# Tuning a nanobody against a bacterial deaminase-reductase domain protein

The target is a bacterial bifunctional deaminase-reductase C-terminal domain-containing protein.

Target sequence: MAKVVLSFSMSLDGYIAGPNVSVRDGMGVGGERLHEWMFASSGTKAGDGSYSSTEAQDAAEIDLAFSTVGATIVGRRTYDVGLQHWNDTPYPVPSFVLTHNPKPEQQMKSASFRFVTDGVESAVRQACEAAGDKDVVVMGASAAQQVLRAGLADVIRVQVVSVLLGGGTRLFDRLGDAQIELARTRVVTASPGVTHLEFNVINQA

Starting nanobody, numbered sequentially rather than by an antibody scheme: QLQLVESGGGLVQAGGSMRLSCAASRNIIYLISGWHRQAPGKQRELVAKILRERIDYADSVKGRFTISRDNTKNTVYLQMNSLKVEDTAVYYCAAFNIFSLKAYWGQGTQVTVSS

Here is the predicted structure of the unmutated complex.
Amino acid sequence: MAKVVLSFSMSLDGYIAGPNVSVRDGMGVGGERLHEWMFASSGTKAGDGSYSSTEAQDAAEIDLAFSTVGATIVGRRTYDVGLQHWNDTPYPVPSFVLTHNPKPEQQMKSASFRFVTDGVESAVRQACEAAGDKDVVVMGASAAQQVLRAGLADVIRVQVVSVLLGGGTRLFDRLGDAQIELARTRVVTASPGVTHLEFNVINQA
Amino acid sequence: QLQLVESGGGLVQAGGSMRLSCAASRNIIYLISGWHRQAPGKQRELVAKILRERIDYADSVKGRFTISRDNTKNTVYLQMNSLKVEDTAVYYCAAFNIFSLKAYWGQGTQVTVSS
Repeated sequence: MAKVVLSFSMSLDGYIAGPNVSVRDGMGVGGERLHEWMFASSGTKAGDGSYSSTEAQDAAEIDLAFSTVGATIVGRRTYDVGLQHWNDTPYPVPSFVLTHNPKPEQQMKSASFRFVTDGVESAVRQACEAAGDKDVVVMGASAAQQVLRAGLADVIRVQVVSVLLGGGTRLFDRLGDAQIELARTRVVTASPGVTHLEFNVINQA
Repeated sequence: QLQLVESGGGLVQAGGSMRLSCAASRNIIYLISGWHRQAPGKQRELVAKILRERIDYADSVKGRFTISRDNTKNTVYLQMNSLKVEDTAVYYCAAFNIFSLKAYWGQGTQVTVSS
């Protein structure tokens, strides 16, 4: 069964982008810092498959993300900023863009963008249908917040980068009045620059 | 896709200098770019990386190596000074797209530092 996964690199103080996100600064000013660990760890997967013990675990987390995704839900701002950087869909799977402004389905080399204007519940249903037995990954803070508020997230997966940004786009914000209970399912400690955390979201009755 | 081609490797005496170049087949201004190396019997390690004005070096090369990028030529350089026998390795150019999480690698160039 498809799971709806929030998957993000974030600062210790909860930001997934620096301030002033734009096409030029797609992660906001200084926000690329949140992904630099991926460059170092990707190099540890040499042609013979060998890894250092620290960086091997970081590299395995990247591989996990790609092997498990069947569809994505993307916020409109994330789509607008990211399109030129992907030159395709962000993963080679269908992507569903949350937006108030309709747009015809957009075919890319690997898969398509479908623009959803009738709310987050519809986007989740369509993405889950497209994903089949694989996961739906939510991209962008606004989309993640809408999914959480609607009680539609199953898993939170975060890479906590050993940095304080002090500003930018906060991931866990505007979640409504109720507390959302989490059950920790996985912790991966790899290089000292990043900690990988995974939680099941406990949905209330 | 993106192709990366290294050049400039070879044999050099200890204390000498060498410059590696990595030509990209298209614009890499928004990619993390840099160099990894793999010495005989060791795991591949980061040497240097650059994105915009952020530059980082491995401790073992700080003060001796300088990374730079020419965006008009889509080329990344590694200037290696005060070379040591321990710097002997295959040097790989790499780029990483932080939006697509995709890594690109060159085929590598051998640098051999003789005593």

All structures and binding outcomes here are computed predictions, not measurements.

## Trial 1

In the binder's CDR2, the change is leucine 51 to valine. The leucine rests against target Glu32. According to the prediction, this variant binds better than the starting design, so it becomes the parent. Val51 touches both Glu32 and Glu36 on a target helix, and binder Arg52 also settles against Glu32. The shorter side chain may let the loop sit closer.

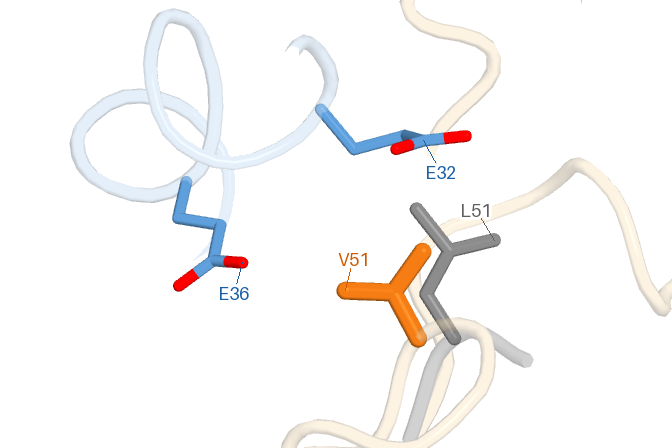
Leucine 51 to valine, with the old side chain gray, the new one orange, and target Glu32 and Glu36 blue. Each close-up shows one of several predicted models, with close polar atoms joined by dashes; some don't hold up in repeat predictions, and the text doesn't count them.

## Trial 2

CDR1 takes glycine 34 to tryptophan, where the glycine only grazes target Phe39. Predicted binding is much weakened relative to the parent. Trp34 contacts Phe39, but binder His36 loses both its packing and its hydrogen bond with that residue. The large indole probably crowds out an existing fit.

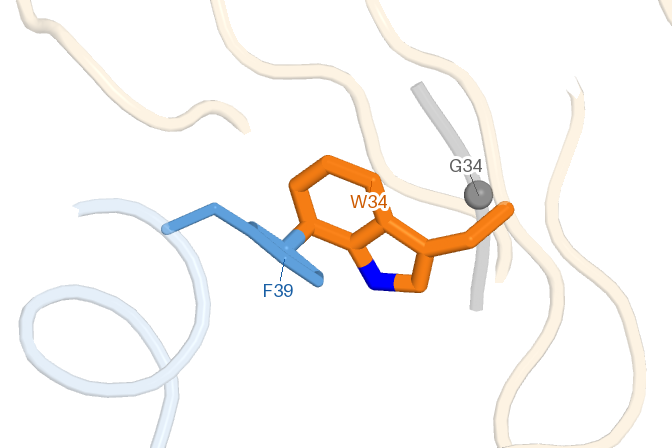
Glycine 34 to tryptophan, beside target Phe39.

## Trial 3

In CDR3, phenylalanine 99 to methionine replaces a residue that touches target Gly26, Met27 and His85 and makes a backbone hydrogen bond to Trp86. With this change, modelled affinity is preserved, and the parent stays. Met99 keeps those contacts, suggesting that a flexible nonpolar chain can stand in for the ring.

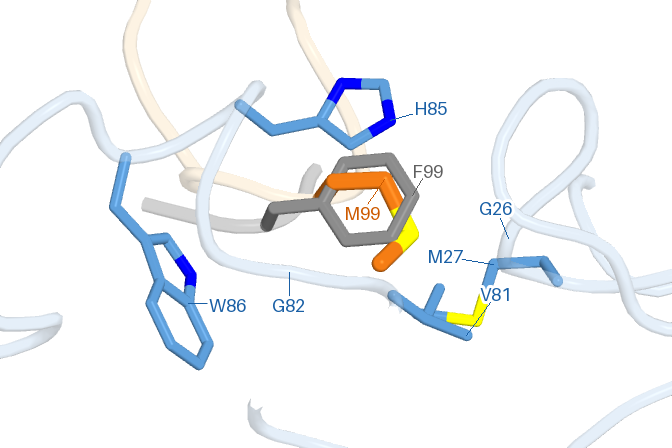
Phenylalanine 99 to methionine, with target Gly26, Met27, His85 and Trp86.

## Trial 4

Phenylalanine 99 to arginine replaces the same ring, which lies against target Gly26, Met27 and His85. The variant is predicted to bind worse than the parent. Arg99 retains only the His85 contact and loses the bond to target Trp86. A charged group likely suits the surface around Met27 poorly.

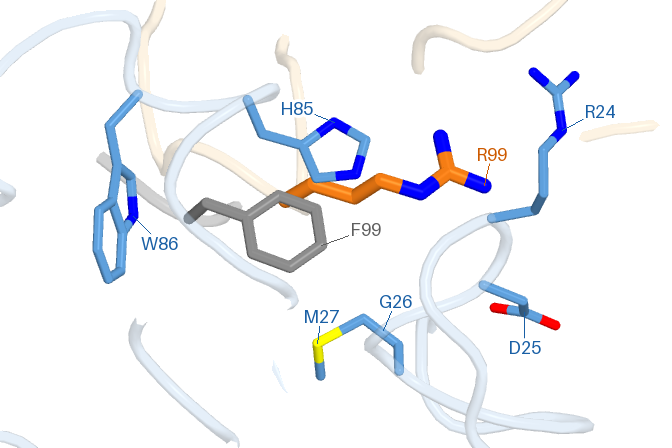
Phenylalanine 99 to arginine, with target Gly26, Met27, His85 and Trp86.

## Trial 5

Two CDR3 changes come together: leucine 101 to proline and lysine 102 to arginine. The leucine touches target Met38 and Phe66, while the lysine has no steady partner. The computed call is weaker binding than the parent's. Pro101 meets target Tyr91 instead, and Arg102 skims Thr89 through Pro92. Losing leucine's hydrophobic contacts may matter, but neither change is isolated.

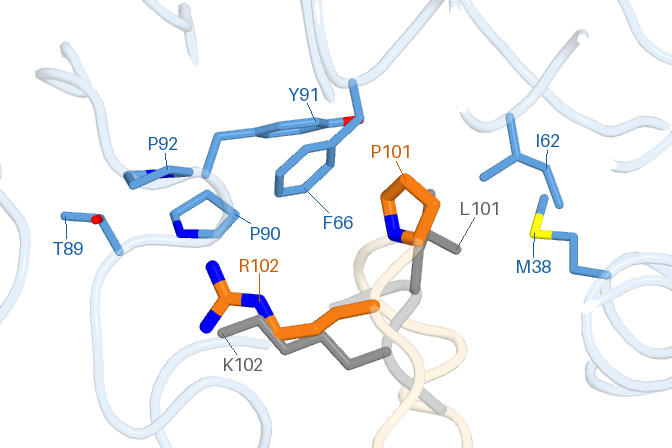
Leucine 101 to proline and lysine 102 to arginine, with target Met38, Phe66 and Tyr91.

## Trial 6

This trial combines phenylalanine 96 to tryptophan and phenylalanine 99 to histidine in CDR3. Phe96 contacts target Met38 and Phe39, and Phe99 contacts Gly26, Met27 and His85. Predicted affinity falls far below the parent's. Both new residues keep the old partners, and Trp96 adds target Ser42 and Ile62, so the contacts do not explain the drop.

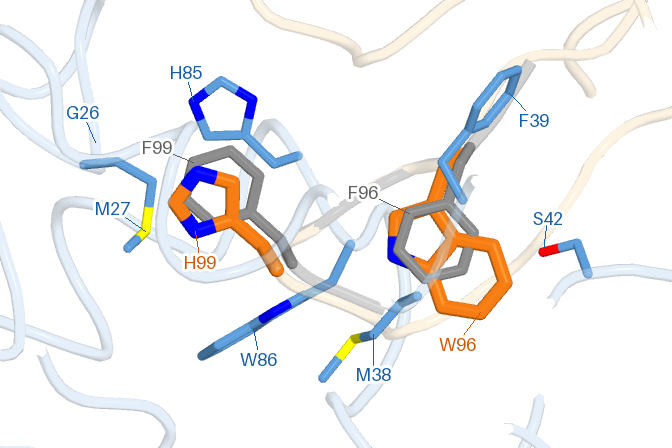
Phenylalanine 96 to tryptophan and phenylalanine 99 to histidine, with target Met27, Met38, Phe39 and His85.

## Trial 7

In CDR1, tyrosine 30 to aspartate replaces a ring that only brushes target Arg24. The prediction has it binding much like the parent, which stays. Asp30 grazes target His85 and forms no salt bridge with Arg24, so one marginal contact seems to replace another.

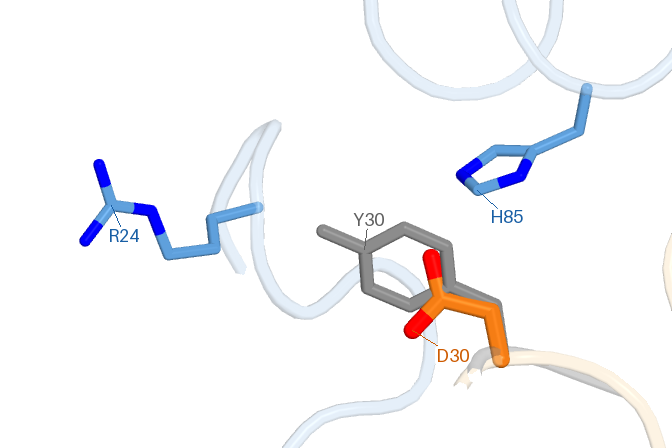
Tyrosine 30 to aspartate, with target Arg24 and His85.

## Trial 8

Isoleucine 98 to proline alters a CDR3 residue lying against target Met27, Glu32 and His35. Computed binding improves, and this becomes the parent. Pro98 keeps Met27 and Glu32 and makes a backbone hydrogen bond to His35. Binder Arg54 gains a salt bridge to target Glu32, although CDR3 loses hydrogen bonds to target His85 and Trp86. Proline's restricted backbone may hold the loop in a shape that suits the helix.

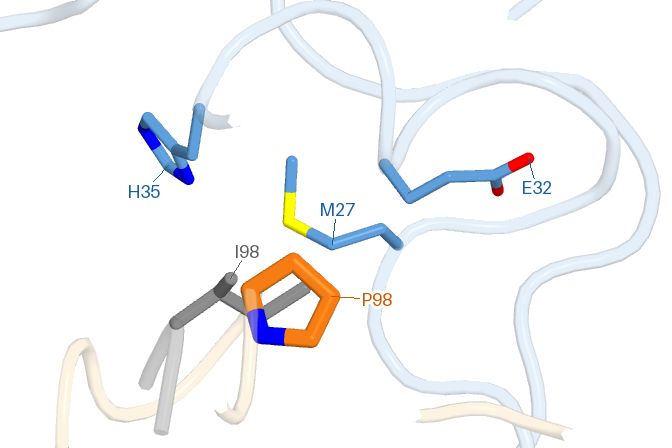
Isoleucine 98 to proline, with target Met27, Glu32 and His35.

## Trial 9

Next is lysine 102 to proline in CDR3. In this parent, the lysine touches target Trp86 and hydrogen-bonds to its backbone. Expected affinity drops sharply. The variant cannot be placed reliably on the target, so its contacts are unknown. Proline here may force an unsuitable loop shape.

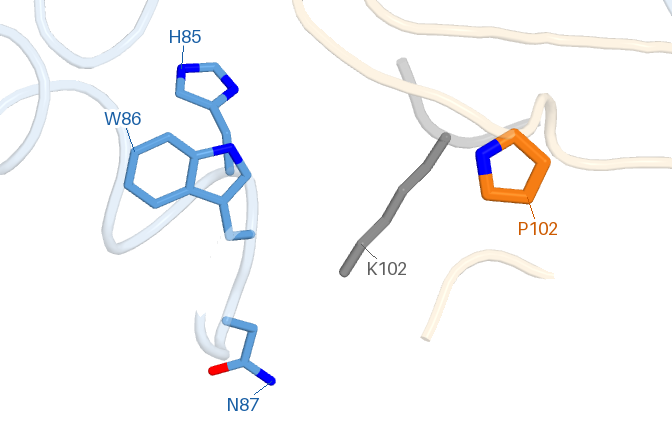
Lysine 102 to proline, laid onto the parent's pose, with target His85, Trp86 and Asn87.

## Trial 10

Lysine 102 to arginine, now alone, changes that same partner of target Trp86. The variant is predicted to bind about as well as the parent, which is kept. Arg102 still bonds to the Trp86 backbone, so either long hydrogen-bond donor appears to serve.

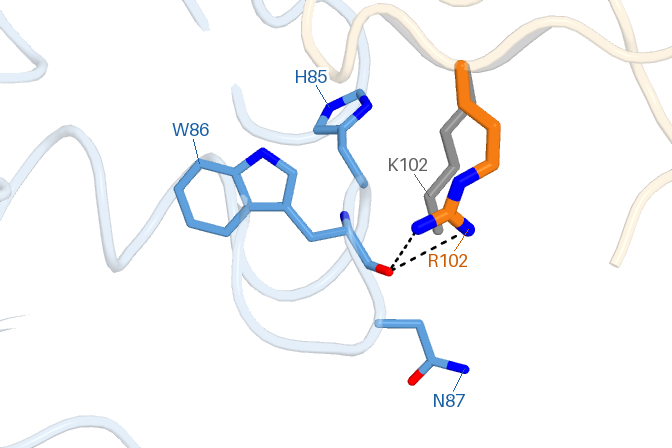
Lysine 102 to arginine, with target His85, Trp86 and Asn87.

## Trial 11

Leucine 101 to asparagine puts a polar group where CDR3 leans on target His35 and Met38. The predicted call is essentially unchanged binding, and the parent stays. Asn101 keeps the Met38 contact and hydrogen-bonds to His35, which may offset the loss of nonpolar surface.

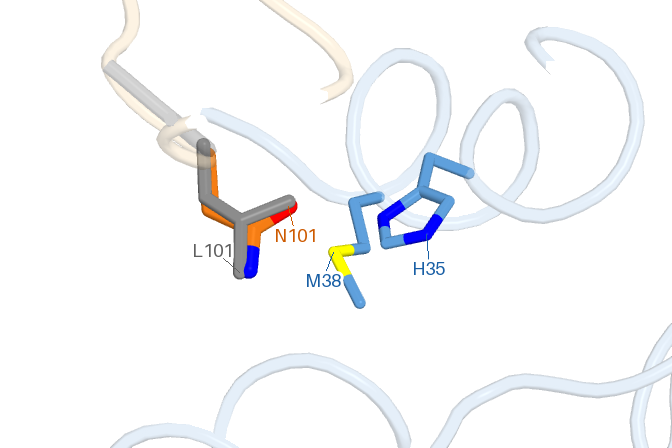
Leucine 101 to asparagine, with target His35 and Met38.

## Trial 12

In CDR2, arginine 52 to glutamine replaces a residue that forms salt bridges with target Asp25 and Glu32 and bonds to the Gly28 backbone. Modelled affinity slips below the parent's. Gln52 makes just a hydrogen bond to Glu32, and binder Arg54 loses its bridge to that residue. This acidic patch probably needs a positive partner.

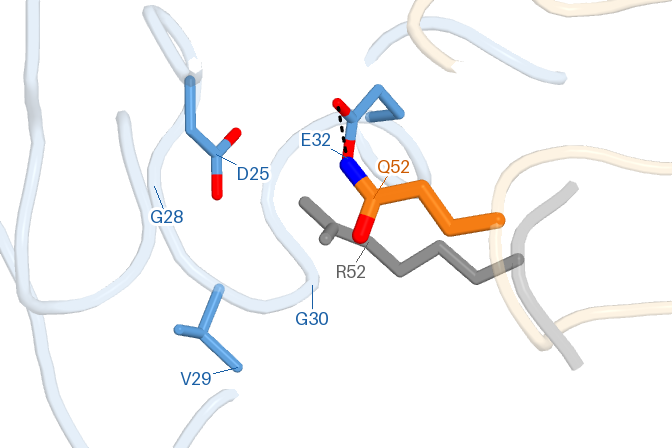
Arginine 52 to glutamine, with target Asp25, Gly28 and Glu32.

## Trial 13

Valine 51 to isoleucine enlarges a CDR2 side chain touching target Glu32. According to the prediction, it binds about the same, so valine stays. Ile51 also touches Glu32, and its extra carbon apparently finds nothing useful to reach.

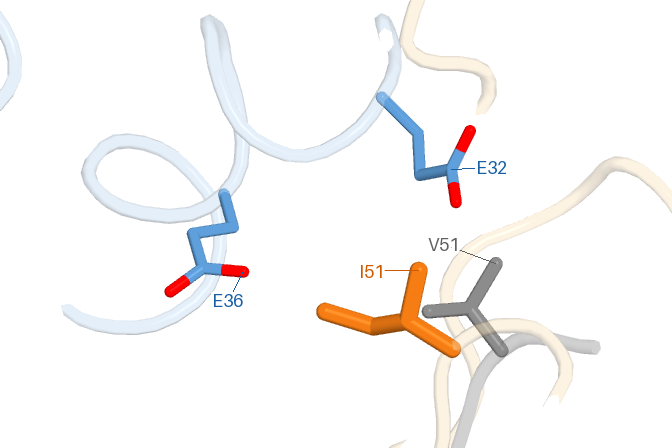
Valine 51 to isoleucine, with target Glu32 and Glu36.

## Trial 14

Tyrosine 30 to glutamine replaces a CDR1 ring that now lies against target Arg24 and Asp25. Computed binding is weakened relative to the parent. Gln30 hydrogen-bonds to the Arg24 backbone, while binder Arg52 loses its bond to target Gly28 and its packing against Glu32. Other contacts are gained, so the cause is unclear.

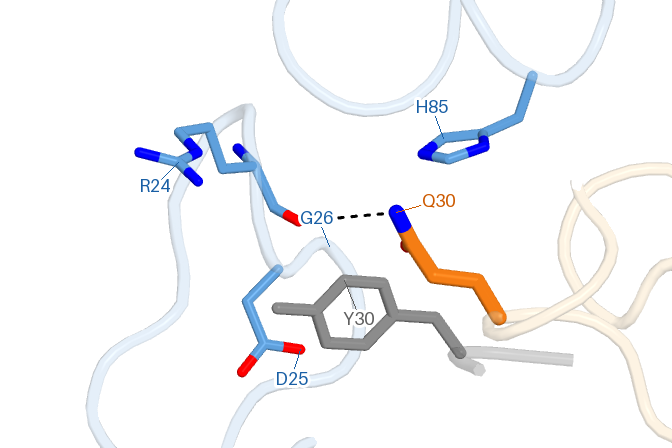
Tyrosine 30 to glutamine, with target Arg24 and Asp25.

## Trial 15

Phenylalanine 99 to leucine trims a CDR3 side chain now nestled among target Gly26, Met27, Val81, Gly82, His85 and Trp86. Predicted affinity holds steady, and the parent stays. Leu99 keeps Gly26, Met27 and His85 and makes a backbone hydrogen bond to Trp86. As with methionine, nonpolar bulk seems sufficient.

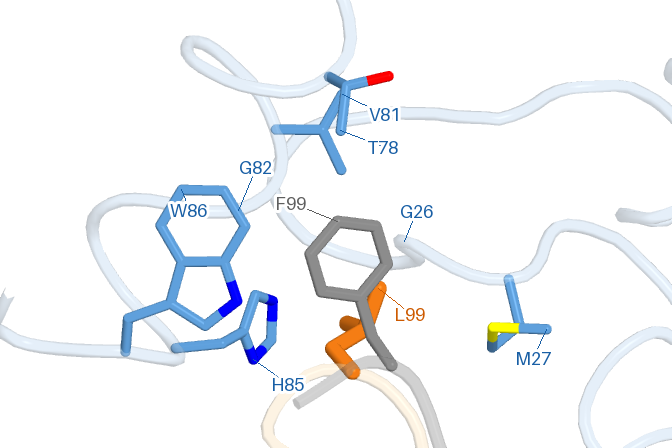
Phenylalanine 99 to leucine, with target Gly26, Met27, Val81, His85 and Trp86.

## Trial 16

Tyrosine 30 to asparagine in CDR1 comes with phenylalanine 96 to leucine in CDR3. The tyrosine touches target Arg24 and Asp25, and the phenylalanine touches His35, Met38 and Phe39. The variant is predicted to bind better and becomes the parent. Asn30 only skims Arg24, Leu96 keeps Met38 and Phe39, and binder Val51 regains target Glu36. Smaller side chains may ease the fit, but neither change can take the credit alone.

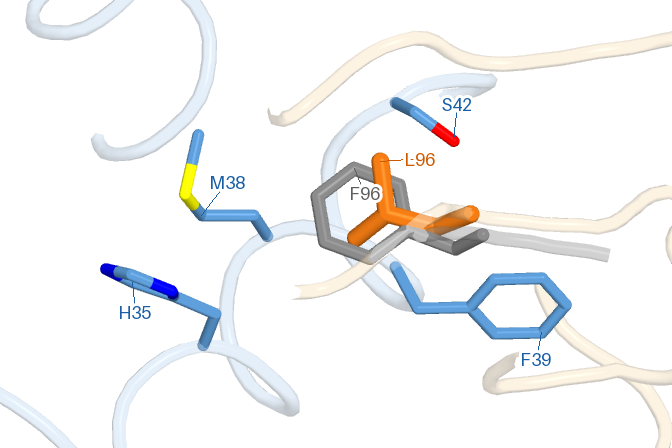
Phenylalanine 96 to leucine, with target His35, Met38 and Phe39.

## Trial 17

Arginine 52 to lysine in CDR2 is paired with leucine 101 to proline in CDR3. The arginine bridges target Asp25 and Glu32, and the leucine touches His35 and Met38. The computed call is weaker binding than the parent's. Lys52 keeps both salt bridges, whereas Pro101 shifts to target Phe66. As in trial 5, proline leaves Met38, making it the likelier, though unproven, cause.

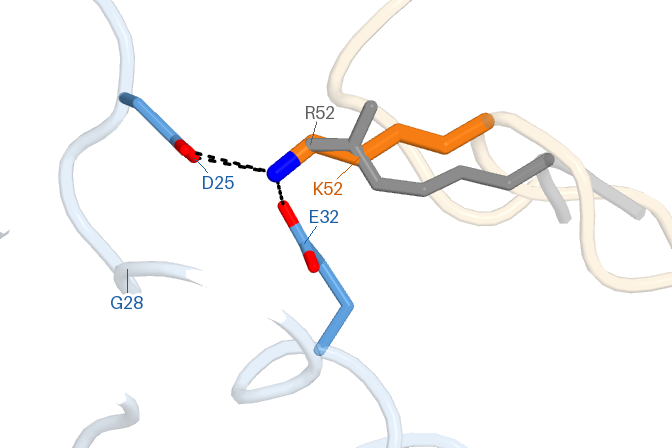
Arginine 52 to lysine, with target Asp25, Gly28 and Glu32.

## Trial 18

Lysine 102 to arginine and alanine 103 to valine alter CDR3 residues with no steady target contact in this parent. Expected affinity is preserved, and the parent stays. Val103 reaches target Ser42 while Arg102 remains unengaged, so this edge contact seems to add little.

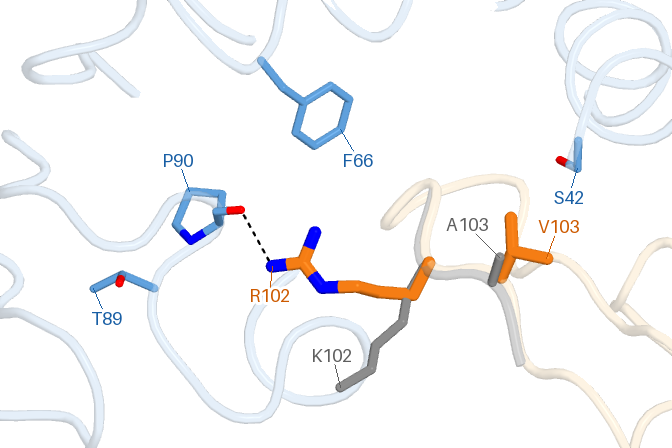
Lysine 102 to arginine and alanine 103 to valine, with target Ser42, Phe66, Thr89 and Pro90.

## What this target wants from a binder

The best design comes from trial 16. It carries tyrosine 30 to asparagine, leucine 51 to valine, phenylalanine 96 to leucine and isoleucine 98 to proline. It is predicted to bind far better than the start, with a confidently modelled interface.

Final sequence: QLQLVESGGGLVQAGGSMRLSCAASRNIINLISGWHRQAPGKQRELVAKIVRERIDYADSVKGRFTISRDNTKNTVYLQMNSLKVEDTAVYYCAALNPFSLKAYWGQGTQVTVSS

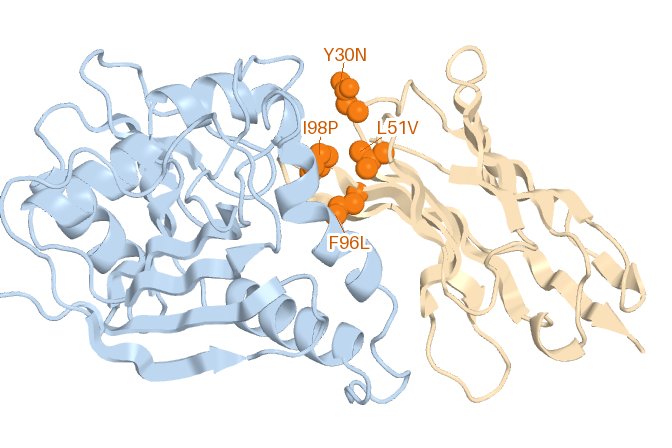
The final complex, with the target pale blue, the binder pale orange and the changed side chains as orange spheres.

The predictions favor a close fit along the target helix bearing Glu32, His35, Glu36, Met38 and Phe39. Binder Ile32, His36, Leu46, Ala94 and Leu96 surround Phe39, while compact Val51 and rigid Pro98 sit by Glu32. Positive charge suits the acidic surface: binder Arg52 pairs with target Asp25 and Glu32, and binder Lys49 and Arg54 with target Glu36. Binder position 99 favors a sizeable nonpolar side chain between target Met27 and His85, and position 101 accepts leucine or asparagine against target His35 and Met38.

In the binder, the predictions disfavor tryptophan at 34, glutamine at 30 or 52, arginine at 99 and proline at 102. Proline at 101, and tryptophan at 96 with histidine at 99, also look unfavorable, though they appear only in paired changes.